# Shaping a helical minibinder against an IrrE N-terminal-like domain

Let's begin with a phenylalanine. It sits in a loop of our target, an IrrE N-terminal-like domain-containing protein, at one end of a largely hydrophobic surface that also carries a lysine and an arginine. Facing it is a 68-residue minibinder that presents two helices to this surface. Every structure and every change in binding we discuss is a computational prediction, not an observation.

Here is the target: MDKVKIGGIVYSVEIKEDLVGHTGNWGETNLKKTTIVLDSNMSKQRTDQTLVHEIVHGIFEEAGFEQDEDKVNRLGIVLYQVLKDNDFSFLRDERIINTKDGPYVVD

And here is the starting binder: NLEQELRRLLFEVVSILQQIAEVFAAGPTPANEARFDDLLERLEDTAQRINVVQRAMRAEAAAEGEQN

Predicted complex (target, then binder):
Amino acid sequence: MDKVKIGGIVYSVEIKEDLVGHTGNWGETNLKKTTIVLDSNMSKQRTDQTLVHEIVHGIFEEAGFEQDEDKVNRLGIVLYQVLKDNDFSFLRDERIINTKDGPYVVD
Amino acid sequence: NLEQELRRLLFEVVSILQQIAEVFAAGPTPANEARFDDLLERLEDTAQRINVVQRAMRAEAAAEGEQN
Repeated sequence: MDKVKIGGIVYSVEIKEDLVGHTGNWGETNLKKTTIVLDSNMSKQRTDQTLVHEIVHGIFEEAGFEQDEDKVNRLGIVLYQVLKDNDFSFLRDERIINTKDGPYVVD
Repeated sequence: NLEQELRRLLFEVVSILQQIAEVFAAGPTPANEARFDDLLERLEDTAQRINVVQRAMRAEAAAEGEQN
């Protein structure tokens, strides 16, 4: 993934060699430049987890909510867990009918 | 059964996330911030319940393997 849309704003996703060595951080979100940068030397699982965390920073910013590292971390952990461990492809299935009570899968 | 409960919990997560998206779209007021805090706690609780169900499913599979 090399970009993600957050609140109608396109954030670029970039990999930087040894980001940890330069900044002390595994990932960074630059809100002014709309850029998410991730360290190059992480496992895929850790990279994906860090990306979700940085995306949540972008979500808070674009919604106008104050950056709160505790809430960002808590939401990011749950989002990563649920998305990683389960199959949500049914949400993009053409058989899904959207209703006021939420999405349904048509047999 | 555990599979049905897991499915129910996953749809609950989707519902909670949709409500969170609505709160974010409405913007940061004291009421909306309080609503988000409540939704986040409910999401965390639902995720914990998912973990419990998944652990029970894994324990059931492991017990079957030991019997063979």

Our phenylalanine is the target's Phe65, initially met by the binder's Phe24, Pro28 and Glu33. Each design edits the template, meaning the highest-ranked binder so far.

## Ala26→Gly/Leu43→Phe

With Ala26→Gly/Leu43→Phe, predicted affinity rises. Leu43, on the binder's second helix, touches only the target's Val78, whereas phenylalanine also reaches Leu75, Leu79 and Val82. Position 26, on the first helix, has no lasting contact either way. Elsewhere, binder Leu10 gains the target's Phe88 and Phe90, binder Val13 gains Phe88, and binder Ala47 loses Val78.

The ring plausibly covers the hydrophobic surface more fully, though we cannot separate the edits. Both go into the template.

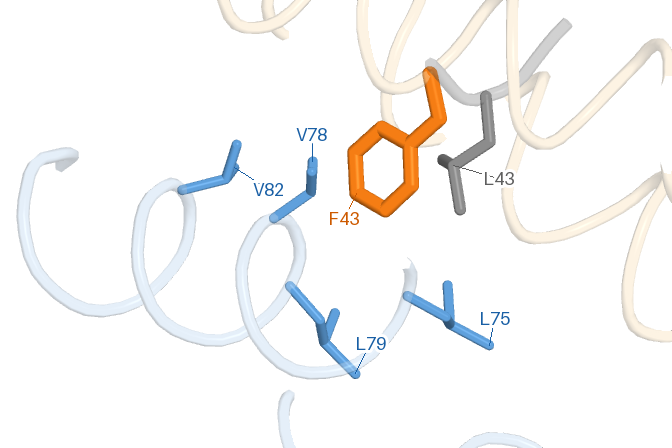
Leu43→Phe, with the old side chain in gray, the new one in orange, and the target's Leu75, Val78, Leu79 and Val82 in blue. Only one of the repeated predictions is pictured each time, with dashes for its possible hydrogen bonds; the description keeps to bonds found in a majority of the models.

## Glu44→Lys/Ile50→Trp

The design carrying Glu44→Lys/Ile50→Trp ranks far worse, and we keep the template. Both positions lie on the second helix. Glu44 forms a salt bridge with the target's Arg74 and leans on its Val78, while Ile50 only grazes its Asn86.

The variant has no reliable predicted placement, so we must reason from the old contacts. Lysine would put a positive charge beside arginine, and tryptophan may be too bulky for its polar neighborhood.

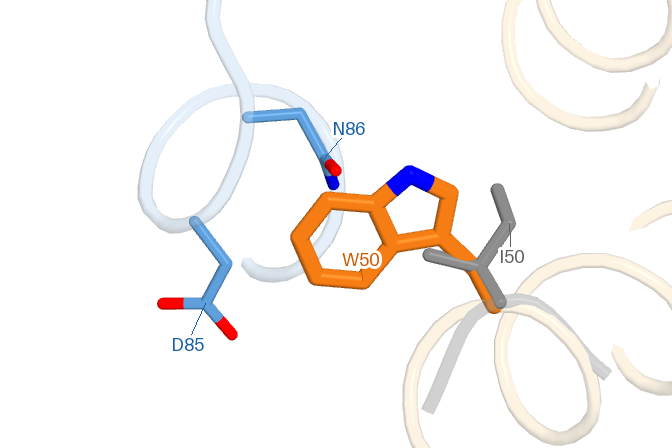
Ile50→Trp near the target's Asp85 and Asn86, with the variant overlaid on the template's pose.

## Phe24→Val/Glu33→Lys

Phe24→Val/Glu33→Lys is expected to reduce affinity sharply, and neither edit stays. From the first helix, Phe24 nestles among the target's Ile59, Phe60, Ala63 and Phe65. From the second, Glu33 rests against that same Phe65.

No convincing complex emerges after the edits. Valine probably cannot span the patch that the ring covers, and it favors helices less, although the charge reversal may contribute too.

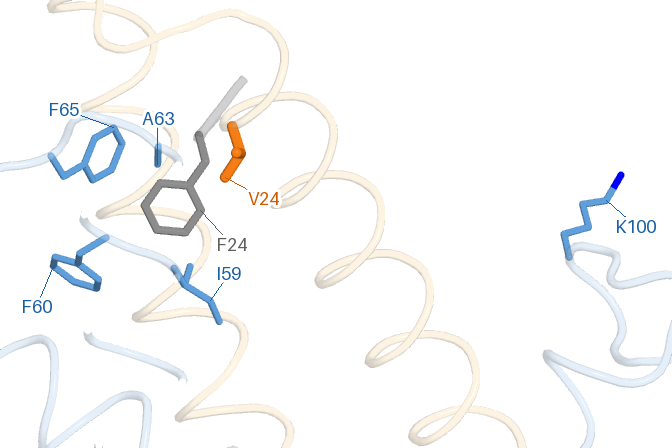
Phe24→Val among the target's Ile59, Phe60, Ala63 and Phe65.

## Val23→Trp/Phe36→Leu

Next comes Val23→Trp/Phe36→Leu, predicted to be strongly deleterious. In the template, Val23 on the first helix touches the target's Phe65, and Phe36 on the second lies against its Phe60, Lys71 and Leu75.

The new contacts are too uncertain to describe. Leucine keeps the hydrophobic character but loses the broad aromatic face, while tryptophan may crowd the target's loop. We leave both behind.

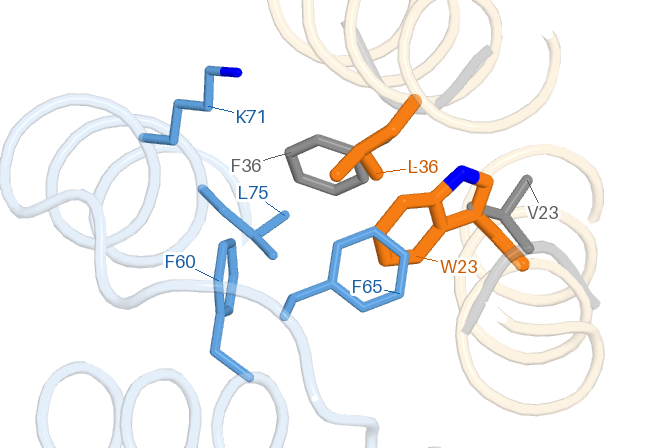
Val23→Trp/Phe36→Leu superimposed on the template's pose, beside the target's Phe60, Phe65, Lys71 and Leu75.

## Pro28→Asp/Phe43→Trp

For Pro28→Asp/Phe43→Trp, predicted affinity falls steeply, so the template stands. Pro28, in the loop between the binder's helices, sits against the target's Gly64 and Phe65. Phe43 covers the target's Leu75, Val78, Leu79 and Val82.

Without a dependable pose, we can only infer the cause. Aspartate trades a rigid, nonpolar ring for a charge, and tryptophan may outgrow the space that phenylalanine occupies.

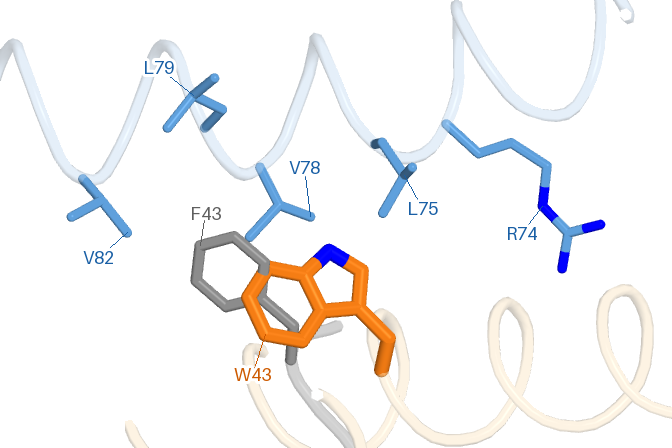
Phe43→Trp with the target's Arg74, Leu75, Val78, Leu79 and Val82.

## Leu10→Phe/Phe43→Tyr

Leu10→Phe/Phe43→Tyr is expected to hurt badly and is dropped. Leu10, on the first helix, contacts the target's Asn86, Phe88 and Phe90, while Phe43 faces leucines and valines.

Where this variant sits is unresolved. Tyrosine would bring a hydroxyl among side chains that cannot hydrogen-bond to it, a likely cost, but the larger ring at position 10 could also interfere.

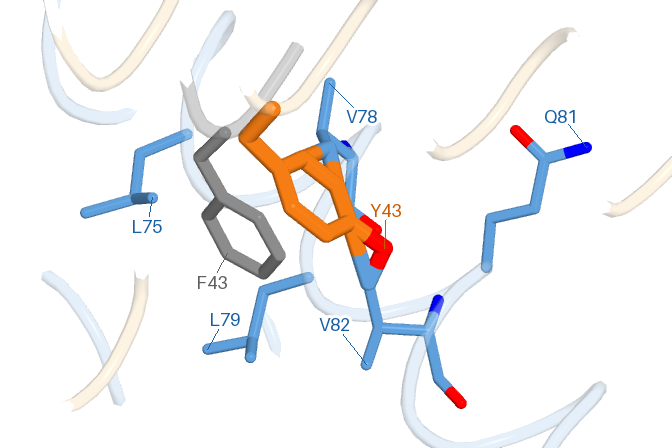
Phe43→Tyr with the target's Leu75, Val78, Leu79, Gln81 and Val82.

## Val14→Ile/Gln18→His

Take Val14→Ile/Gln18→His, both on the first helix: this design ranks worse. Isoleucine keeps valine's contacts with the target's Phe88 and Leu91 and adds Pro103. Histidine hydrogen-bonds to the backbone of the target's Lys100, where glutamine has no regular partner.

But notice the neighbors. Binder Val13 loses the target's Phe88, and binder Leu17 loses its Leu79. The new contacts may come at the expense of existing packing. We stay with the template.

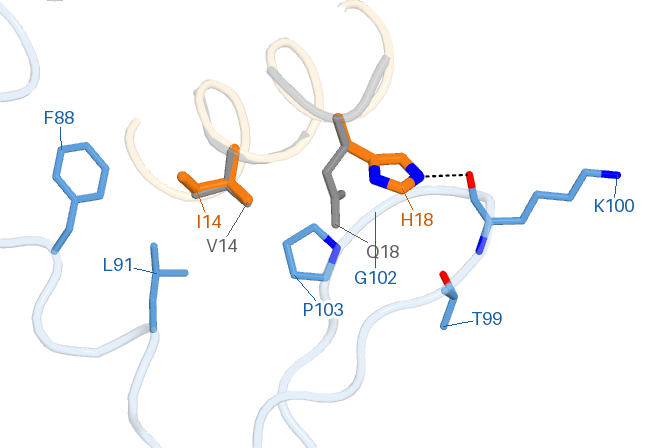
Val14→Ile/Gln18→His near the target's Phe88, Leu91, Lys100 and Pro103, with the old binder overlaid on the new pose.

## Val14→Ile/Glu44→Tyr

The pairing Val14→Ile/Glu44→Tyr is expected to reduce affinity greatly, and it is set aside. No trustworthy pose tells us whether position 14 still meets the target's Phe88 and Leu91. Tyrosine at 44, however, cannot replace glutamate's salt bridge with the target's Arg74.

Because Ile14 also appears in the previous, milder setback, suspicion falls on losing Glu44, though neither design isolates that edit.

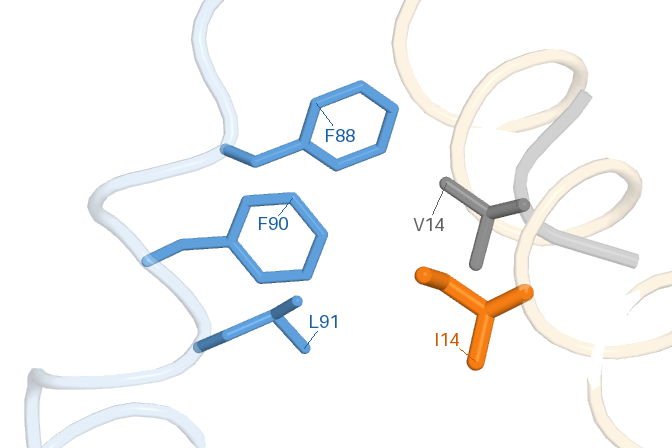
Val14→Ile beside the target's Phe88, Phe90 and Leu91.

## Phe11→Ile/Phe43→Val

Phe11→Ile/Phe43→Val is predicted to be roughly neutral, which leaves the template in place. On the first helix, Ile11 touches the target's Phe90 just as Phe11 does. Val43 retains only Val78 from the target patch under Phe43. Binder Ala47 regains Val78, binder Val13 loses the target's Phe88, and binder Gln54 loses its hydrogen bond to the target's Asp85 backbone.

These contacts do not explain the tie. Still, we learn that a small hydrophobic residue can serve at 43, at least alongside Ile11.

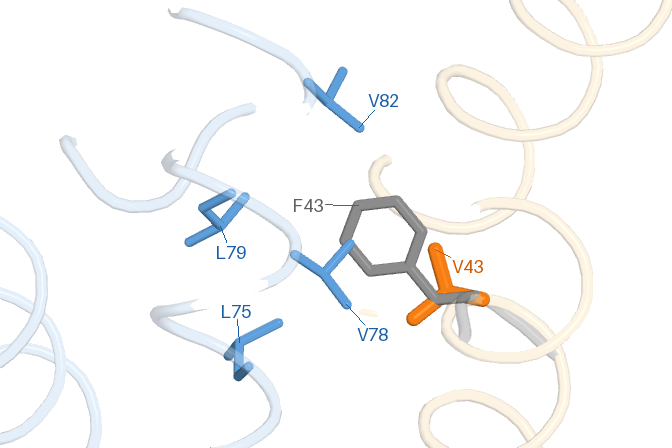
Phe43→Val facing the target's Leu75, Val78, Leu79 and Val82.

## Asn1→Ser/Gln54→Lys

Asn1→Ser/Gln54→Lys is expected to help, and both edits carry forward. At the binder's amino terminus, neither residue engages the target consistently. On the second helix, Lys54 makes the same hydrogen bonds as glutamine, to the target's Asn86 and the backbone of its Asp85.

The contacts therefore offer no explanation. A positive charge near that aspartate might be favorable, but this is conjecture.

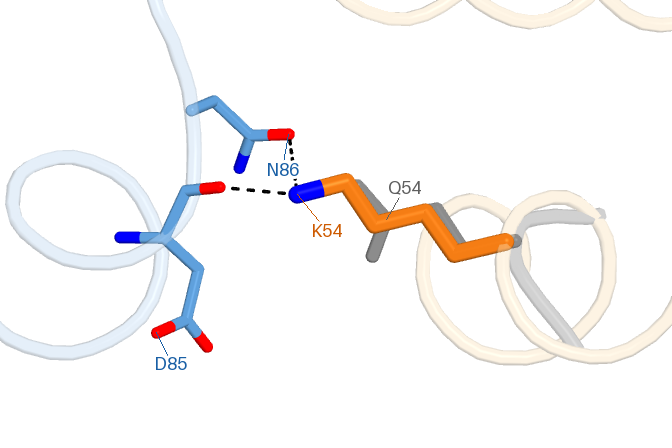
Gln54→Lys next to the target's Asp85 and Asn86.

## Phe11→Arg/Ile20→Phe/Glu64→Arg

The triple edit Phe11→Arg/Ile20→Phe/Glu64→Arg ranks better and gives us a new template. Phe11 lies against the target's Phe90 and Leu91. Arginine keeps Phe90, gives up Leu91 and forms a salt bridge with the target's Glu94. Further along the first helix, Phe20 reaches the target's Leu75, whereas Ile20 has no stable contact. Position 64, on the second helix, stays uninvolved.

The charge pair, the added hydrophobic coverage or both could account for the gain.

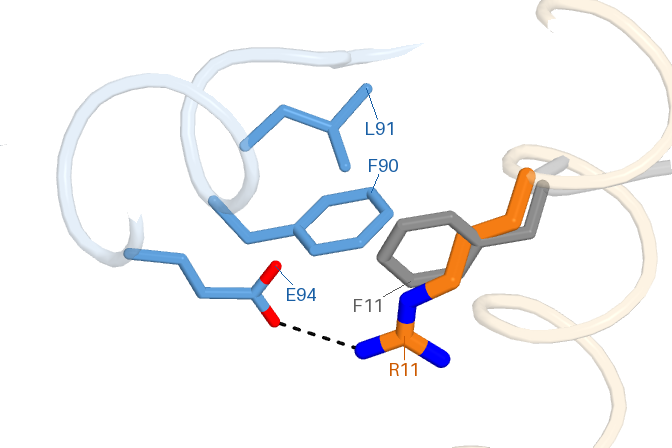
Phe11→Arg with the target's Phe90, Leu91 and Glu94.

## Leu10→Glu/Asp45→Arg

Together, Leu10→Glu/Asp45→Arg are expected to enhance affinity, and the template takes both. Leu10 contacts the target's Asn86, Phe88 and Phe90, but glutamate merely brushes Asn86. Binder Arg7 and Arg11 lose Phe90, and Phe88 now meets binder Leu17 in place of Val13. Position 45, on the second helix, has no persistent partner on the target before or after.

An improvement is hard to read from these contacts. Perhaps the new charges suit the binder's own helices.

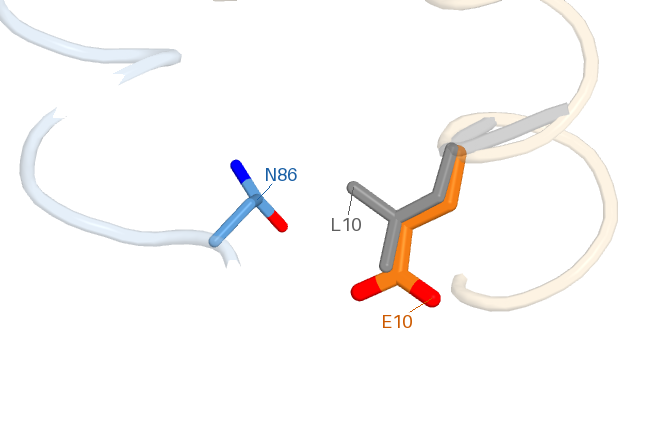
Leu10→Glu beside the target's Asn86, with the old binder superimposed on the new pose.

## Ala25→Gly/Phe43→Lys

With Ala25→Gly/Phe43→Lys, predicted affinity falls a long way, and we keep neither edit. Ala25, on the first helix, only skims the target's Lys100, while Phe43 still occupies its leucine and valine patch.

The variant cannot be placed with any certainty. Burying lysine's charge in that patch would probably be costly, and glycine may loosen the helix.

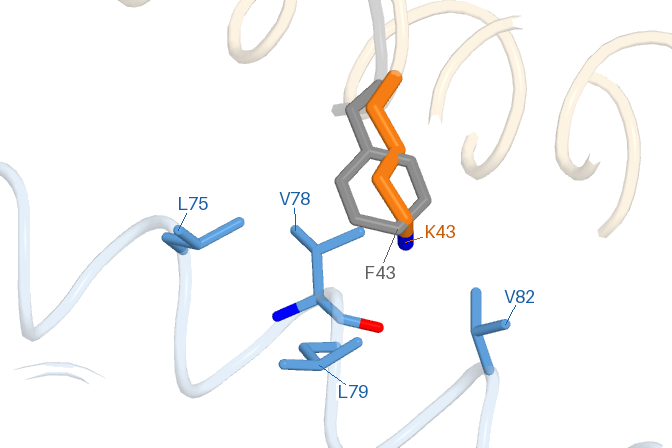
Phe43→Lys overlaid on the template's pose, among the target's Leu75, Val78, Leu79 and Val82.

## Leu17→Lys/Phe20→Trp

On the first helix, Leu17→Lys/Phe20→Trp is predicted to be highly deleterious, so the template is unchanged. Leu17 rests on the target's Phe88, and Phe20 on its Leu75.

We have no credible arrangement for their replacements. One brings charge to a nonpolar contact and the other brings extra bulk, and either could disturb the fit.

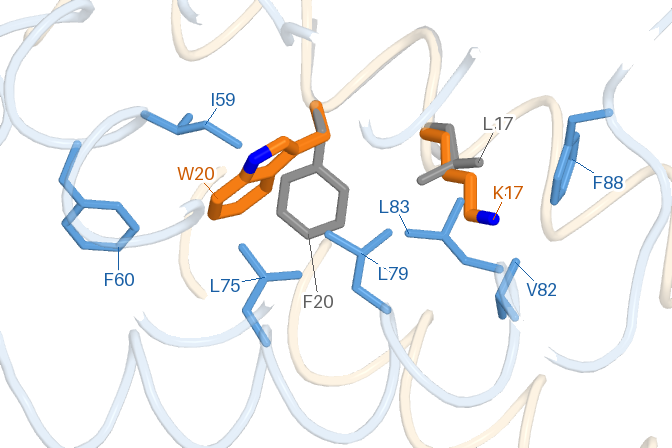
Leu17→Lys/Phe20→Trp placed on the template's pose, near target residues including Phe60, Leu75, Leu79 and Phe88.

## Phe24→Tyr/Glu33→His/Lys54→Phe

Now Phe24→Tyr/Glu33→His/Lys54→Phe, which ranks far worse and goes no further. In this template, Glu33 and Lys54 make only glancing contact with the target's Phe65 and Asp85, respectively. Phe24 remains surrounded by the target's Ile59, Phe60, Ala63 and Phe65.

No clear binding mode is predicted. A hydroxyl in that hydrophobic cluster is a reasonable suspect, but the other edits may share the blame.

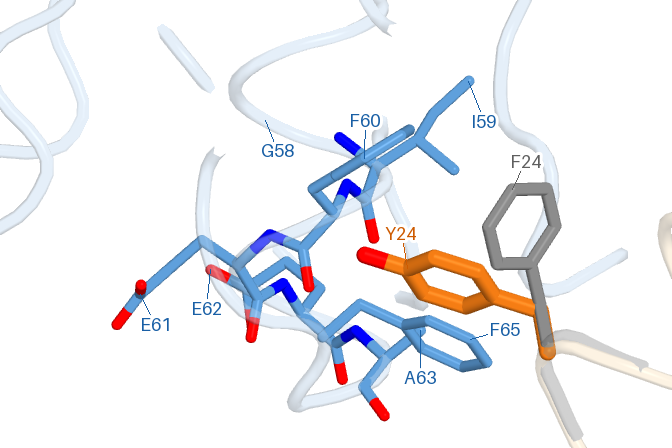
Phe24→Tyr superimposed on the template's pose, with target residues including Ile59, Phe60, Ala63 and Phe65.

## Ala21→Gly/Phe36→Tyr/Leu40→Gln

Ala21→Gly/Phe36→Tyr/Leu40→Gln is expected to hurt severely, and the template holds. Ala21, on the first helix, makes no sustained contact. On the second, Phe36 and Leu40 share the target's Lys71 and Leu75, with the former also touching its Phe60 and the latter its Arg74.

The variant's position is uncertain. Adding polarity at both sites plausibly spoils a continuous nonpolar face, and a mid-helix glycine may weaken the fold.

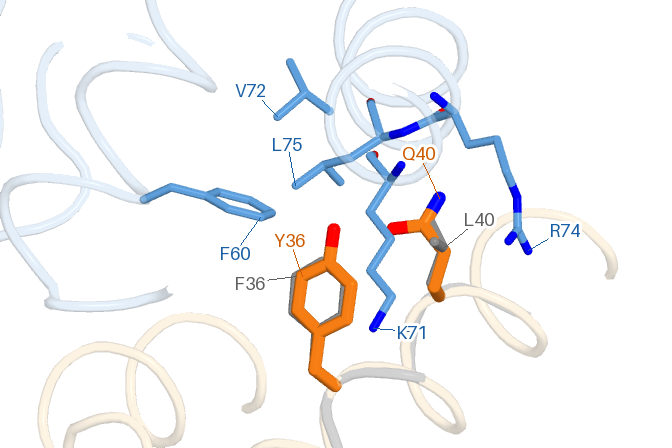
Phe36→Tyr/Leu40→Gln overlaid on the template's pose, beside the target's Phe60, Lys71, Arg74 and Leu75.

## Val13→Phe/Leu40→Trp

For Val13→Phe/Leu40→Trp, predicted affinity falls sharply, and neither edit is kept. Val13, on the first helix, meets the target's Val82, while Leu40 fits against its Lys71, Arg74 and Leu75.

The prediction settles on no reliable complex. Both replacements are hydrophobic but much larger, so they may hold the helices away from the target.

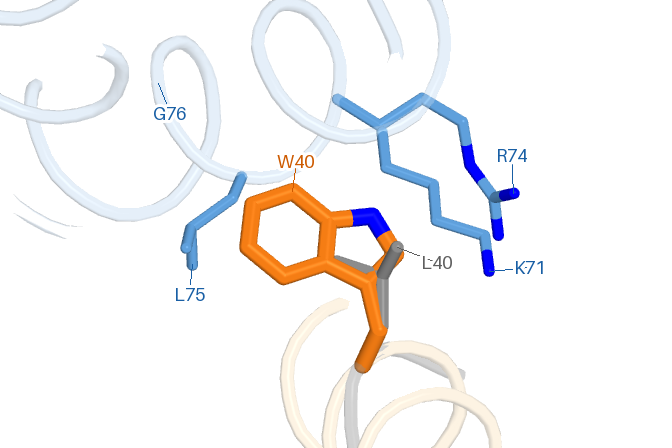
Leu40→Trp placed on the template's pose, against the target's Lys71, Arg74, Leu75 and Gly76.

## What this target wants

The best design overall combines Asn1→Ser/Leu10→Glu/Phe11→Arg/Ile20→Phe/Ala26→Gly/Leu43→Phe/Asp45→Arg/Gln54→Lys/Glu64→Arg. It ranks far better than the starting binder, and its interface is predicted with confidence.

Here is its sequence: SLEQELRRLEREVVSILQQFAEVFAGGPTPANEARFDDLLERFERTAQRINVVKRAMRAEAAARGEQN

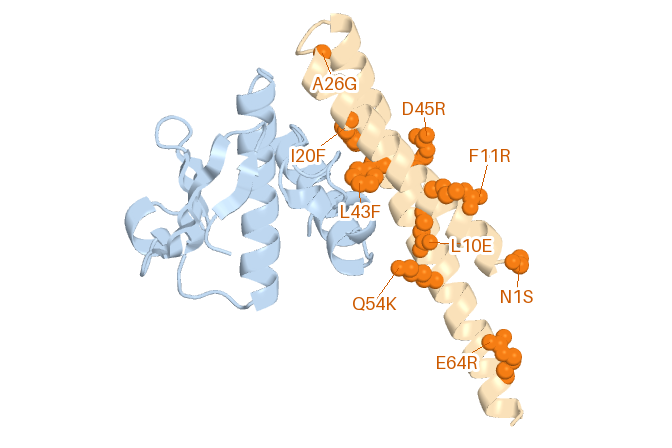
The final complex, with the target in pale blue, the binder in pale orange, and side chains that differ from the start as orange spheres.

So what do the predictions favor? First, a fitted hydrophobic face. The binder's Val23, Phe24 and Pro28 gather around the target's Phe65, where we began. Its Phe20, Phe36, Leu40 and Phe43 converge on the target's Leu75, and its Val13 and Leu17 extend the face to the target's Val82 and Phe88. Position 43 appears to need a nonpolar side chain no larger than phenylalanine, with valine tolerated in one pairing.

Second, the favored designs keep polar partners alongside that face. Binder Asp37 and Glu44 form salt bridges with the target's Lys71 and Arg74, and binder Asn51 hydrogen-bonds to its Gln81, although positions 37 and 51 are never varied. Charged residues are accommodated at the binder's more peripheral positions 10, 11 and 54.

Because the edits always come in groups, the cautions remain inferences. The predictions favor keeping Glu44 acidic, preserving phenylalanine at 24 and 36, avoiding hydroxyls, amides and charges within the hydrophobic face, and keeping tryptophan out of places where a smaller side chain already fits.